# Designing a minibinder against a GIY-YIG nuclease family protein

How can a small helical binder fit a surface where oily rings lie among charged and hydrogen-bonding groups? Covering nonpolar side chains is favorable, but stripping water from polar ones is costly unless they find new partners. That is the problem at this largely loop-built site on a GIY-YIG nuclease family protein from Colwelliaceae.

Target sequence: MLANMNSEEENKNICIMTHSFFSDVIRIELTDNDPKDYALSLSQSTPGNYSVVFSLECEQASNVVSRIKDYLSNKKYVSEFYQVSPKFVEQLLKRETLRIPVLDLA

Starting binder: NPTEEQIEKNEKIIEEFEKEVEELTKEAKKKATISVIIRVIKLIIKIIILMAKNPDDIEAQRKSYLLLLELFNLLTGLIKALFN

Here is the predicted structure of the unmutated complex.
């Protein structure tokens, strides 16, 4: 009835971030929060800084991220970090969002 | 034209519904916390394995540092969730 946990646990923002100490990796994360606020909070608890290179709000964000991570599986460096250019992932994200019924990207 | 008795009955039903939703929300937070704890343990184990097998390997050191960054983020978030 109101026990639908999927709608409350679904993240709406896809964040692609870089860390100041590692120029060759990006971090791919989902968050309910504003991407800049999320990156700031991560930066406050660790050395260095995270910067948002690209973020996208979309429906089915978790499915989009899952497909992206599967496609990038051979570029996985460790955990949520991938050895891939931010530009390439940005283009991949834009392409994968066209496969859902949200055609207008700002 | 609802009576005062019908209004009170409806408010009681709404209150019971709100309590049910609150309890389900509390259970969802418990499941999320357990998931984070499991992830923390997995990160710690992975760091130990990397350090034990390849202590002088620069790539293992880089990976361990990234895992430590993630670990501190998760621990900070877990502490905030438990005390907020």
């Amino acid at each position: 009835m109101l026990a639908n946990m999927n709608s409350e646990e679904e993240n709406k923002n896809i964040c692609i971030m870089t860390h100041s100490f590692f120029s060759d990796v990006i971090r791919i994360e989902l968050t309910d929060n504003d991407p800049k606020d999320y990156a700031l909070s991560l930066s406050q608890s660790t050395p260095g800084n995270y910067s948002v290179v690209f973020s996208l709000e979309c429906e089915q964000a978790s499915n989009v991220v899952s497909r992206i991570k599967d496609y990038l599986s051979n570029k996985k460096y460790v955990s949520e970090f991938y050895q891939v250019s931010p530009k390439f992932v940005e283009q991949l994200l834009k392409r994968e969002t066209l496969r859902i019924p949200v055609l207008d990207l700002a | 034209n609802p009576t005062e008795e019908q209004i009170e009955k409806n408010e009681k039903i709404i209150e019971e519904f709100e309590k049910e939703v609150e309890e389900l929300t509390k259970e969802a937070k418990k499941k999320a916390t357990i998931s984070v704890i499991i992830r923390v343990i997995k990160l710690i184990i992975k760091i130990i394995i990397l350090m034990a097998k390849n202590p002088d390997d620069i790539e293992a050191q880089r990976k361990s540092y990234l895992l430590l960054l993630e670990l501190f983020n998760l621990l900070t978030g877990l502490i905030k969730a438990l005390f907020n």

All structures and binding effects here are computed, not measured. Each trial changes the current lead, the best binder so far.

1. What do L69Y and T76S do to binding strength? It is predicted to stay about level, so the starting binder remains the current lead. On helix 3, Y69 keeps leucine's contacts with target H19 and T46 and adds F22 and P47. However, binder Y65 loses target F21, and the smaller S76 only grazes target S45. Gains and losses may cancel.

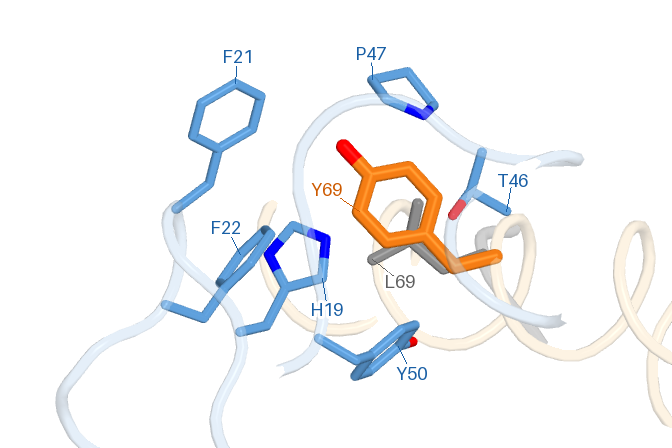
L69Y near target H19, F21, F22, T46 and P47, with the old side chain gray, the new one orange and target residues blue. Only one of the repeated predictions is pictured each time, with dashes for its possible hydrogen bonds; only those that persist from model to model count as bonds in the text.

2. Would swapping in A28H and R62Y be an upgrade? No, a large predicted downgrade, and both are dropped. On helix 3, R62 had lain against target F22 and Y77, forming a salt bridge to D24 and a hydrogen bond to Y77. The variant cannot be placed reliably. Tyrosine's lack of charge may be responsible, but A28H, at a noncontacting helix 1 position, could contribute.

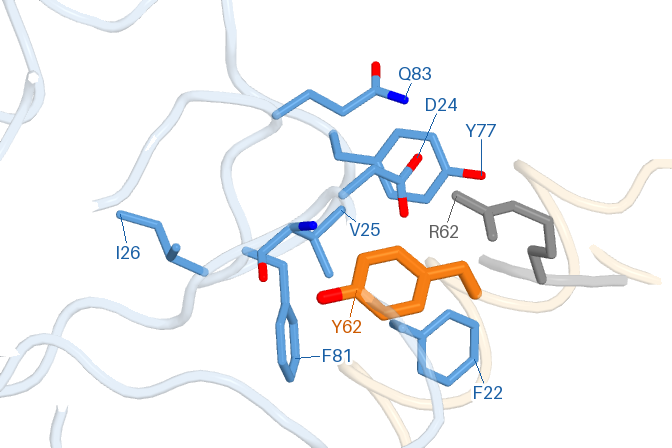
R62Y, overlaid on the earlier pose, near target F22, D24 and Y77.

3. Is the E59D variant likely to gain or lose affinity? Likely neither: predicted affinity holds, and the current lead stands. Either acid at this helix 3 position touches target Y77 and hydrogen-bonds to it, so the shorter reach appears sufficient.

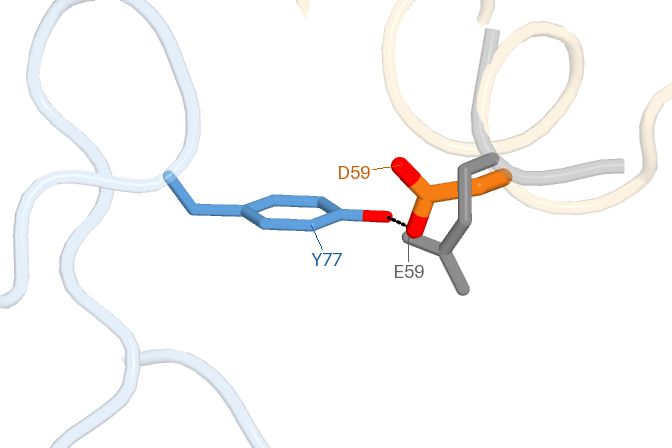
E59D beside target Y77.

4. Are I13E and Y65F together positive, negative or null for affinity? Positive, by prediction, and both enter the current lead. Position 13 on helix 1 makes no lasting target contact before or after. On helix 3, F65 rests against target F21 and F22 as tyrosine did. Shedding a hydroxyl may suit these nonpolar rings, but neither change is tested alone.

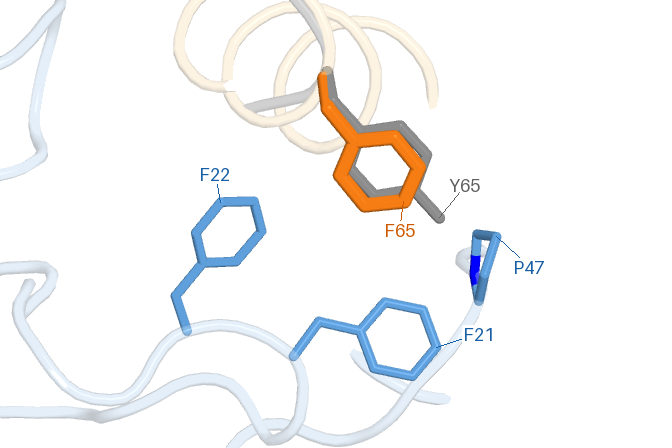
Y65F beside target F21, F22 and P47.

5. How do F17M and K63F affect binding strength? Computed strength decreases, and neither is kept. Position 17 on helix 1 stays out of steady contact, while F63 on helix 3 touches target Y77 and V78 as lysine did. Binder E18 and E22 gain target contacts, but binder N73 loses hydrogen bonds to target R27 and the L42 backbone, which may matter more.

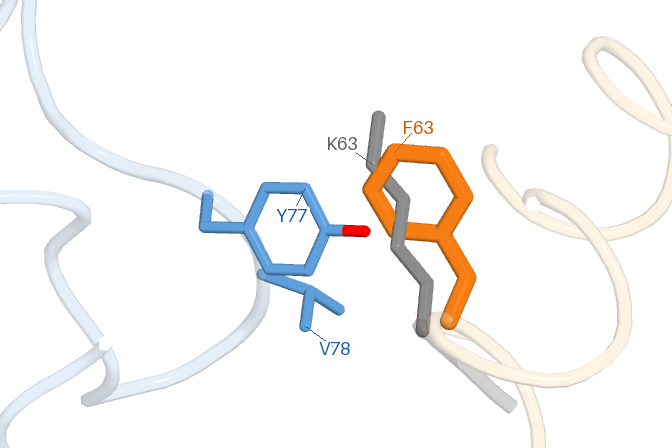
K63F beside target Y77 and V78.

6. Suppose F17Y and E18A go in: is that an upgrade? No, more of a wash in the predictions, so the current lead stays. Neither helix 1 position engages the target consistently in either version, which fits the lack of effect.

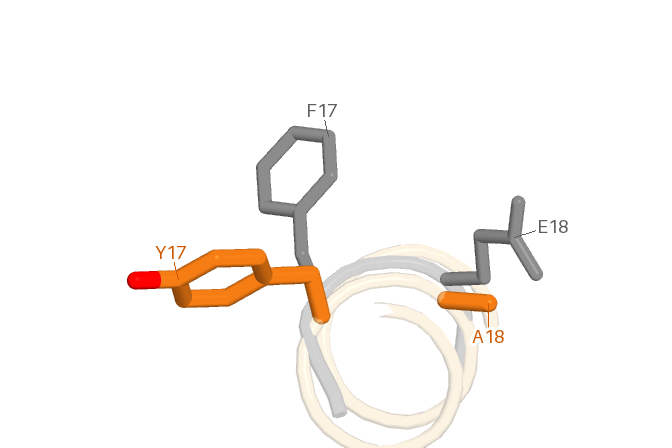
F17Y and E18A, with the old binder overlaid on the new pose and no target residue close enough to draw.

7. Should L43I with L69F raise or lower affinity? Modelled affinity probably holds, and the pair is set aside. Position 43 on helix 2 remains off the interface. F69 adds target F21, F22 and P47 to leucine's contacts, while binder F65 loses F21. As in trial 1, a ring at 69 seems partly to compete with its neighbor.

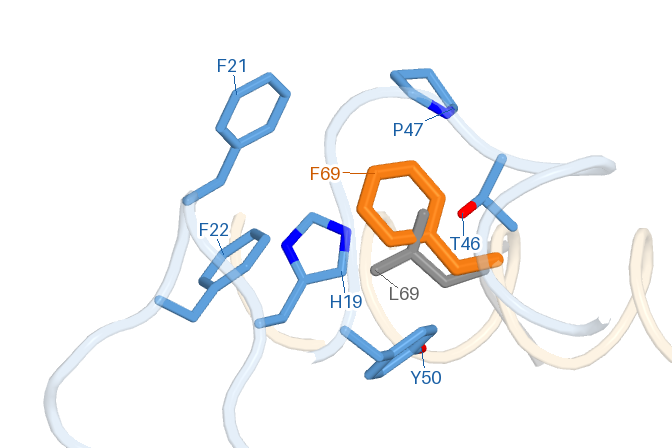
L69F among target H19, F21, F22, T46 and P47.

8. How does I34K rate for affinity? Null, most likely, according to the prediction, and it is not retained. Neither side chain at this helix 2 position holds a target contact, so the new charge has no evident partner across the interface.

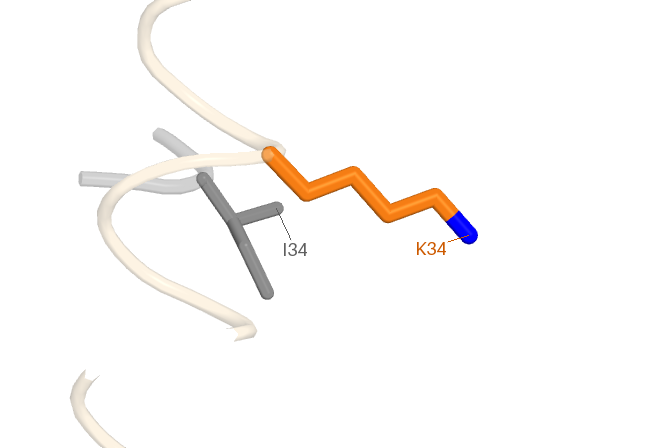
I34K, with no target residue near enough to show.

9. What is the impact of E18A alone? Predicted binding strength is essentially unaffected, and the current lead keeps E18. As in trial 6, the glutamate has no stable target contact to lose in this design.

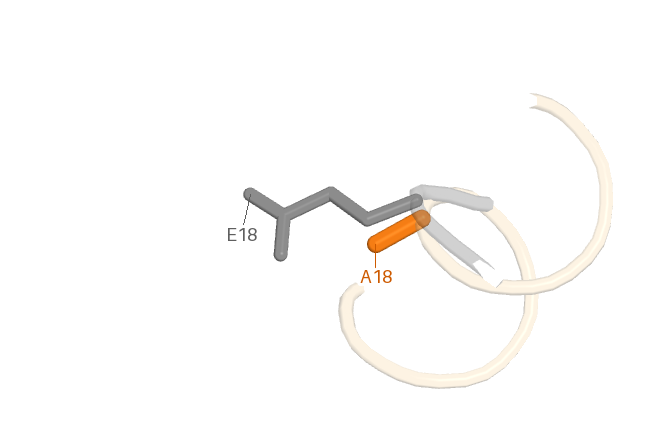
E18A, with the old binder laid over the new pose and no target residue within drawing range.

10. Would R39Y be an upgrade for binding? No, a computed downgrade, so arginine stays. On helix 2, R39 only brushes target E80, and Y39 only brushes S79. Binder F72 gains target P47, but binder N73 loses its hydrogen bond to target R27. That loss, or the removal of positive charge near the target's acidic E80, may explain the decline.

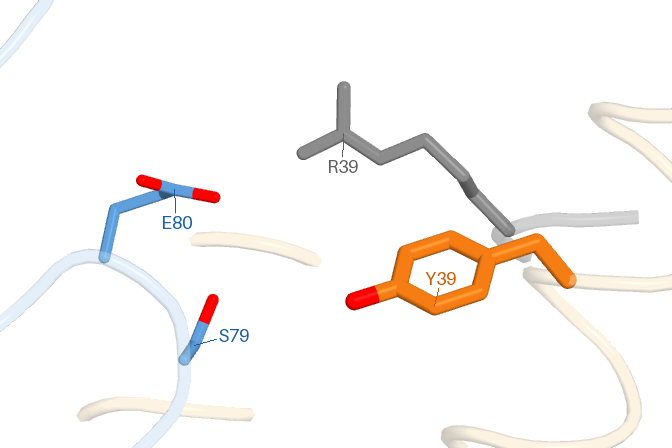
R39Y near target S79 and E80.

11. Is a variant with V21A and K63L likely to gain or lose affinity? It is predicted to lose a great deal and is discarded. No dependable bound arrangement emerges. Binder K63 had leaned on target Y77 and V78, whereas V21 on helix 1 had no regular target partner. Shrinking V21 might loosen the binder's fold, but the two effects cannot be separated.

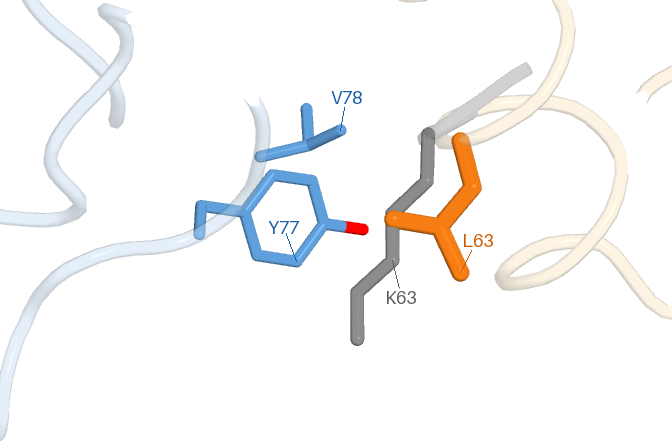
K63L beside target Y77 and V78.

12. Do L66F and N73K rate as positive, negative or null? Strongly negative for predicted affinity, and both helix 3 changes are rejected. F66 keeps target F22, Y77 and F81 but trades V78 for V25. K73 forfeits asparagine's hydrogen bonds to target R27, S45 and the L42 backbone, and brings positive charge close to R27. Binder E70 exchanges its hydrogen bond to target S79 for a salt bridge with R27. Crowding, repulsion and lost hydrogen bonds could all contribute.

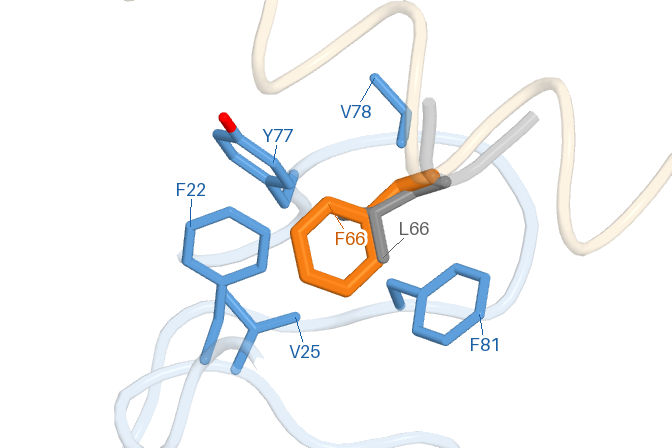
L66F among target F22, V25, Y77, V78 and F81.

13. What happens to binding strength with E20R and L43F? It falls sharply in the prediction, leaving the current lead in place. Neither E20 on helix 1 nor L43 on helix 2 had a persistent target contact, and the variant's placement is uncertain. The contacts do not explain this result.

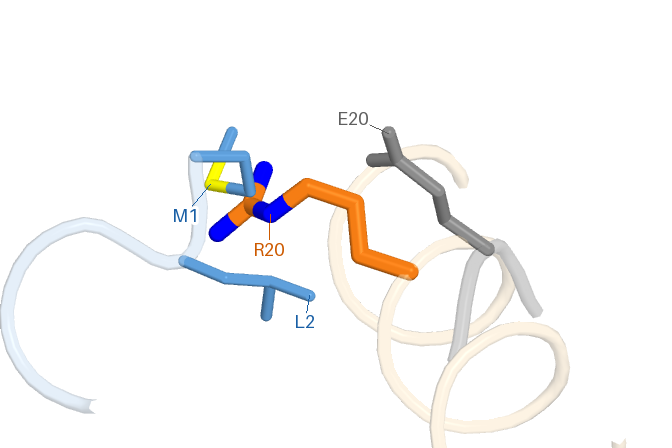
E20R, overlaid on the earlier pose, near target M1 and L2.

14. Suppose L66I and E70I are swapped in: is binding upgraded? Yes, a large predicted upgrade, and this becomes the current lead. I66 keeps leucine's partners, target F22, Y77, V78 and F81. Also on helix 3, E70 had hydrogen-bonded to target S79 while sitting near the negative E80, whereas I70 settles against F81. Relieving repulsion and adding nonpolar contact plausibly outweigh the lost bond. Binder E18 also gains a salt bridge to target K76, contact with V78 and a hydrogen bond to the S79 backbone.

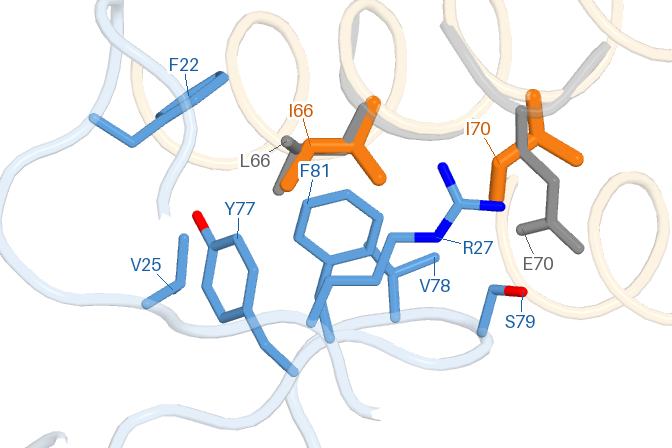
L66I and E70I near target F22, R27, Y77, V78, S79 and F81.

15. Is I66L likely to gain or lose affinity? A gain is predicted, and leucine returns to the current lead. It touches the same target residues as isoleucine, while binder I70 adds contact with target E80. Leucine branches farther from the backbone and may fit better here. This reversal also points to E70I as the source of the previous gain.

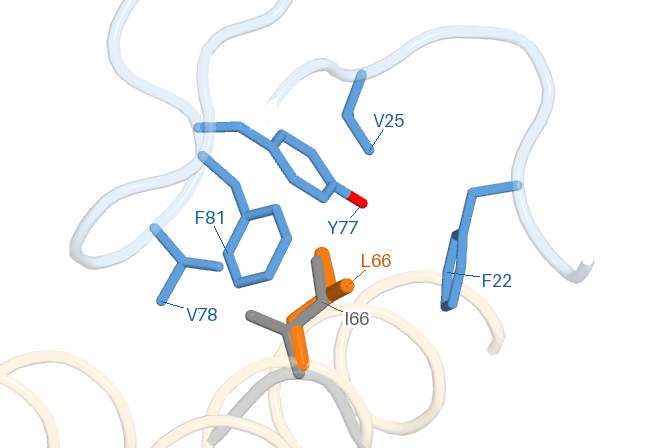
I66L among target F22, V25, Y77, V78 and F81.

16. How do T3S and I70E rate together? Strongly negative for computed affinity, so neither is carried forward. Position 3, in a binder loop, stays clear of steady contact. Glutamate at 70 gives up isoleucine's packing against target R27, E80 and F81, regaining both the S79 hydrogen bond and the like-charge encounter with E80. Binder E18 loses the interactions gained in trial 14. I70E is therefore the likelier cause.

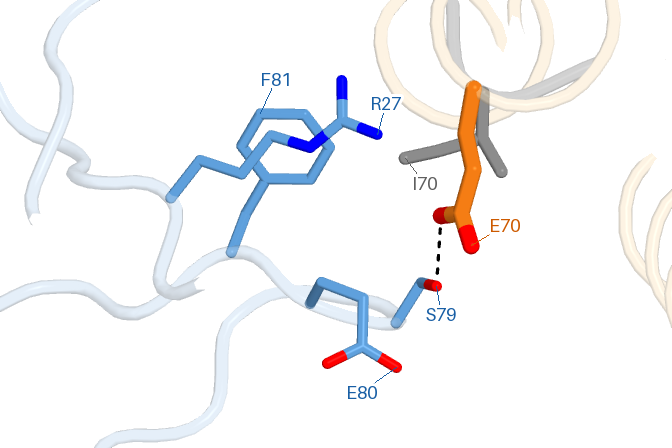
I70E near target R27, S79, E80 and F81.

17. What impact do L66Y and L67I have on binding strength? A steep decrease is predicted, and the current lead is unchanged. On helix 3, I67 still meets target V78, and Y66 adds target V25 to leucine's partners. Elsewhere, binder F65 and L69 gain target H19 and F81 respectively, but binder F65 and F72 lose target P47, and binder E18 stops packing against target S79. As in trial 12, a ring at 66 may shift the helix, though it is never tested alone.

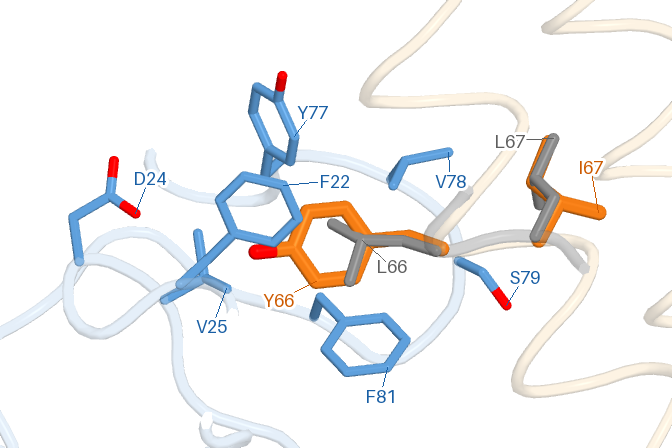
L66Y and L67I near target F22, V25, Y77, V78 and F81.

The best design overall comes from trial 15. It carries I13E, Y65F and E70I, has a confidently modelled interface, and is predicted to bind far better than the starting binder.

Final binder: NPTEEQIEKNEKEIEEFEKEVEELTKEAKKKATISVIIRVIKLIIKIIILMAKNPDDIEAQRKSFLLLLILFNLLTGLIKALFN

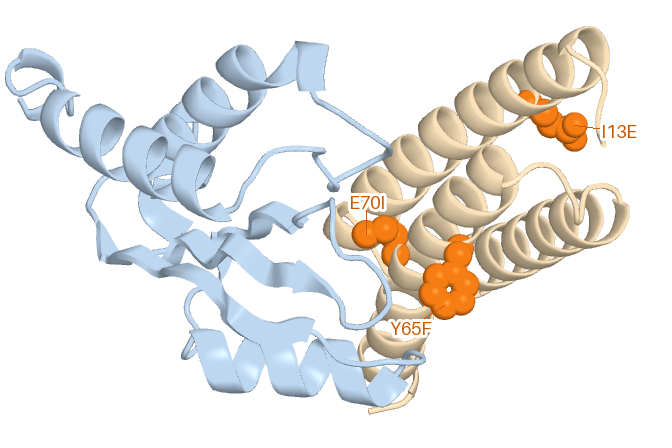
The final complex, with the target pale blue, the binder pale orange and side chains that differ from the start as orange spheres.

What does this target want from a binder? The predictions favor a nonpolar face on helix 3: leucine at 66 against target F22, Y77, V78 and F81, isoleucine at 70 against target R27, E80 and F81, and a ring at 65, possibly best as phenylalanine, against target F21, F22 and P47. Binder K63, L67, L69 and F72 extend that packing, and rings at 69 bring no evident benefit.

Around this face, the favored design keeps matched polar groups. Binder R62 pairs with target D24, binder E18 with target K76, and an acid at 59 with target Y77, while binder N73 hydrogen-bonds to target R27, S45 and the L42 backbone.

The predictions argue against glutamate at 70 and tyrosine at 39. Less certainly, because the changes come in pairs, they disfavor rings at 66, lysine at 73, tyrosine at 62 and hydrophobic replacements for K63. Side chains that suit the local shape and charge tend to fare better than those that simply reach more of the target.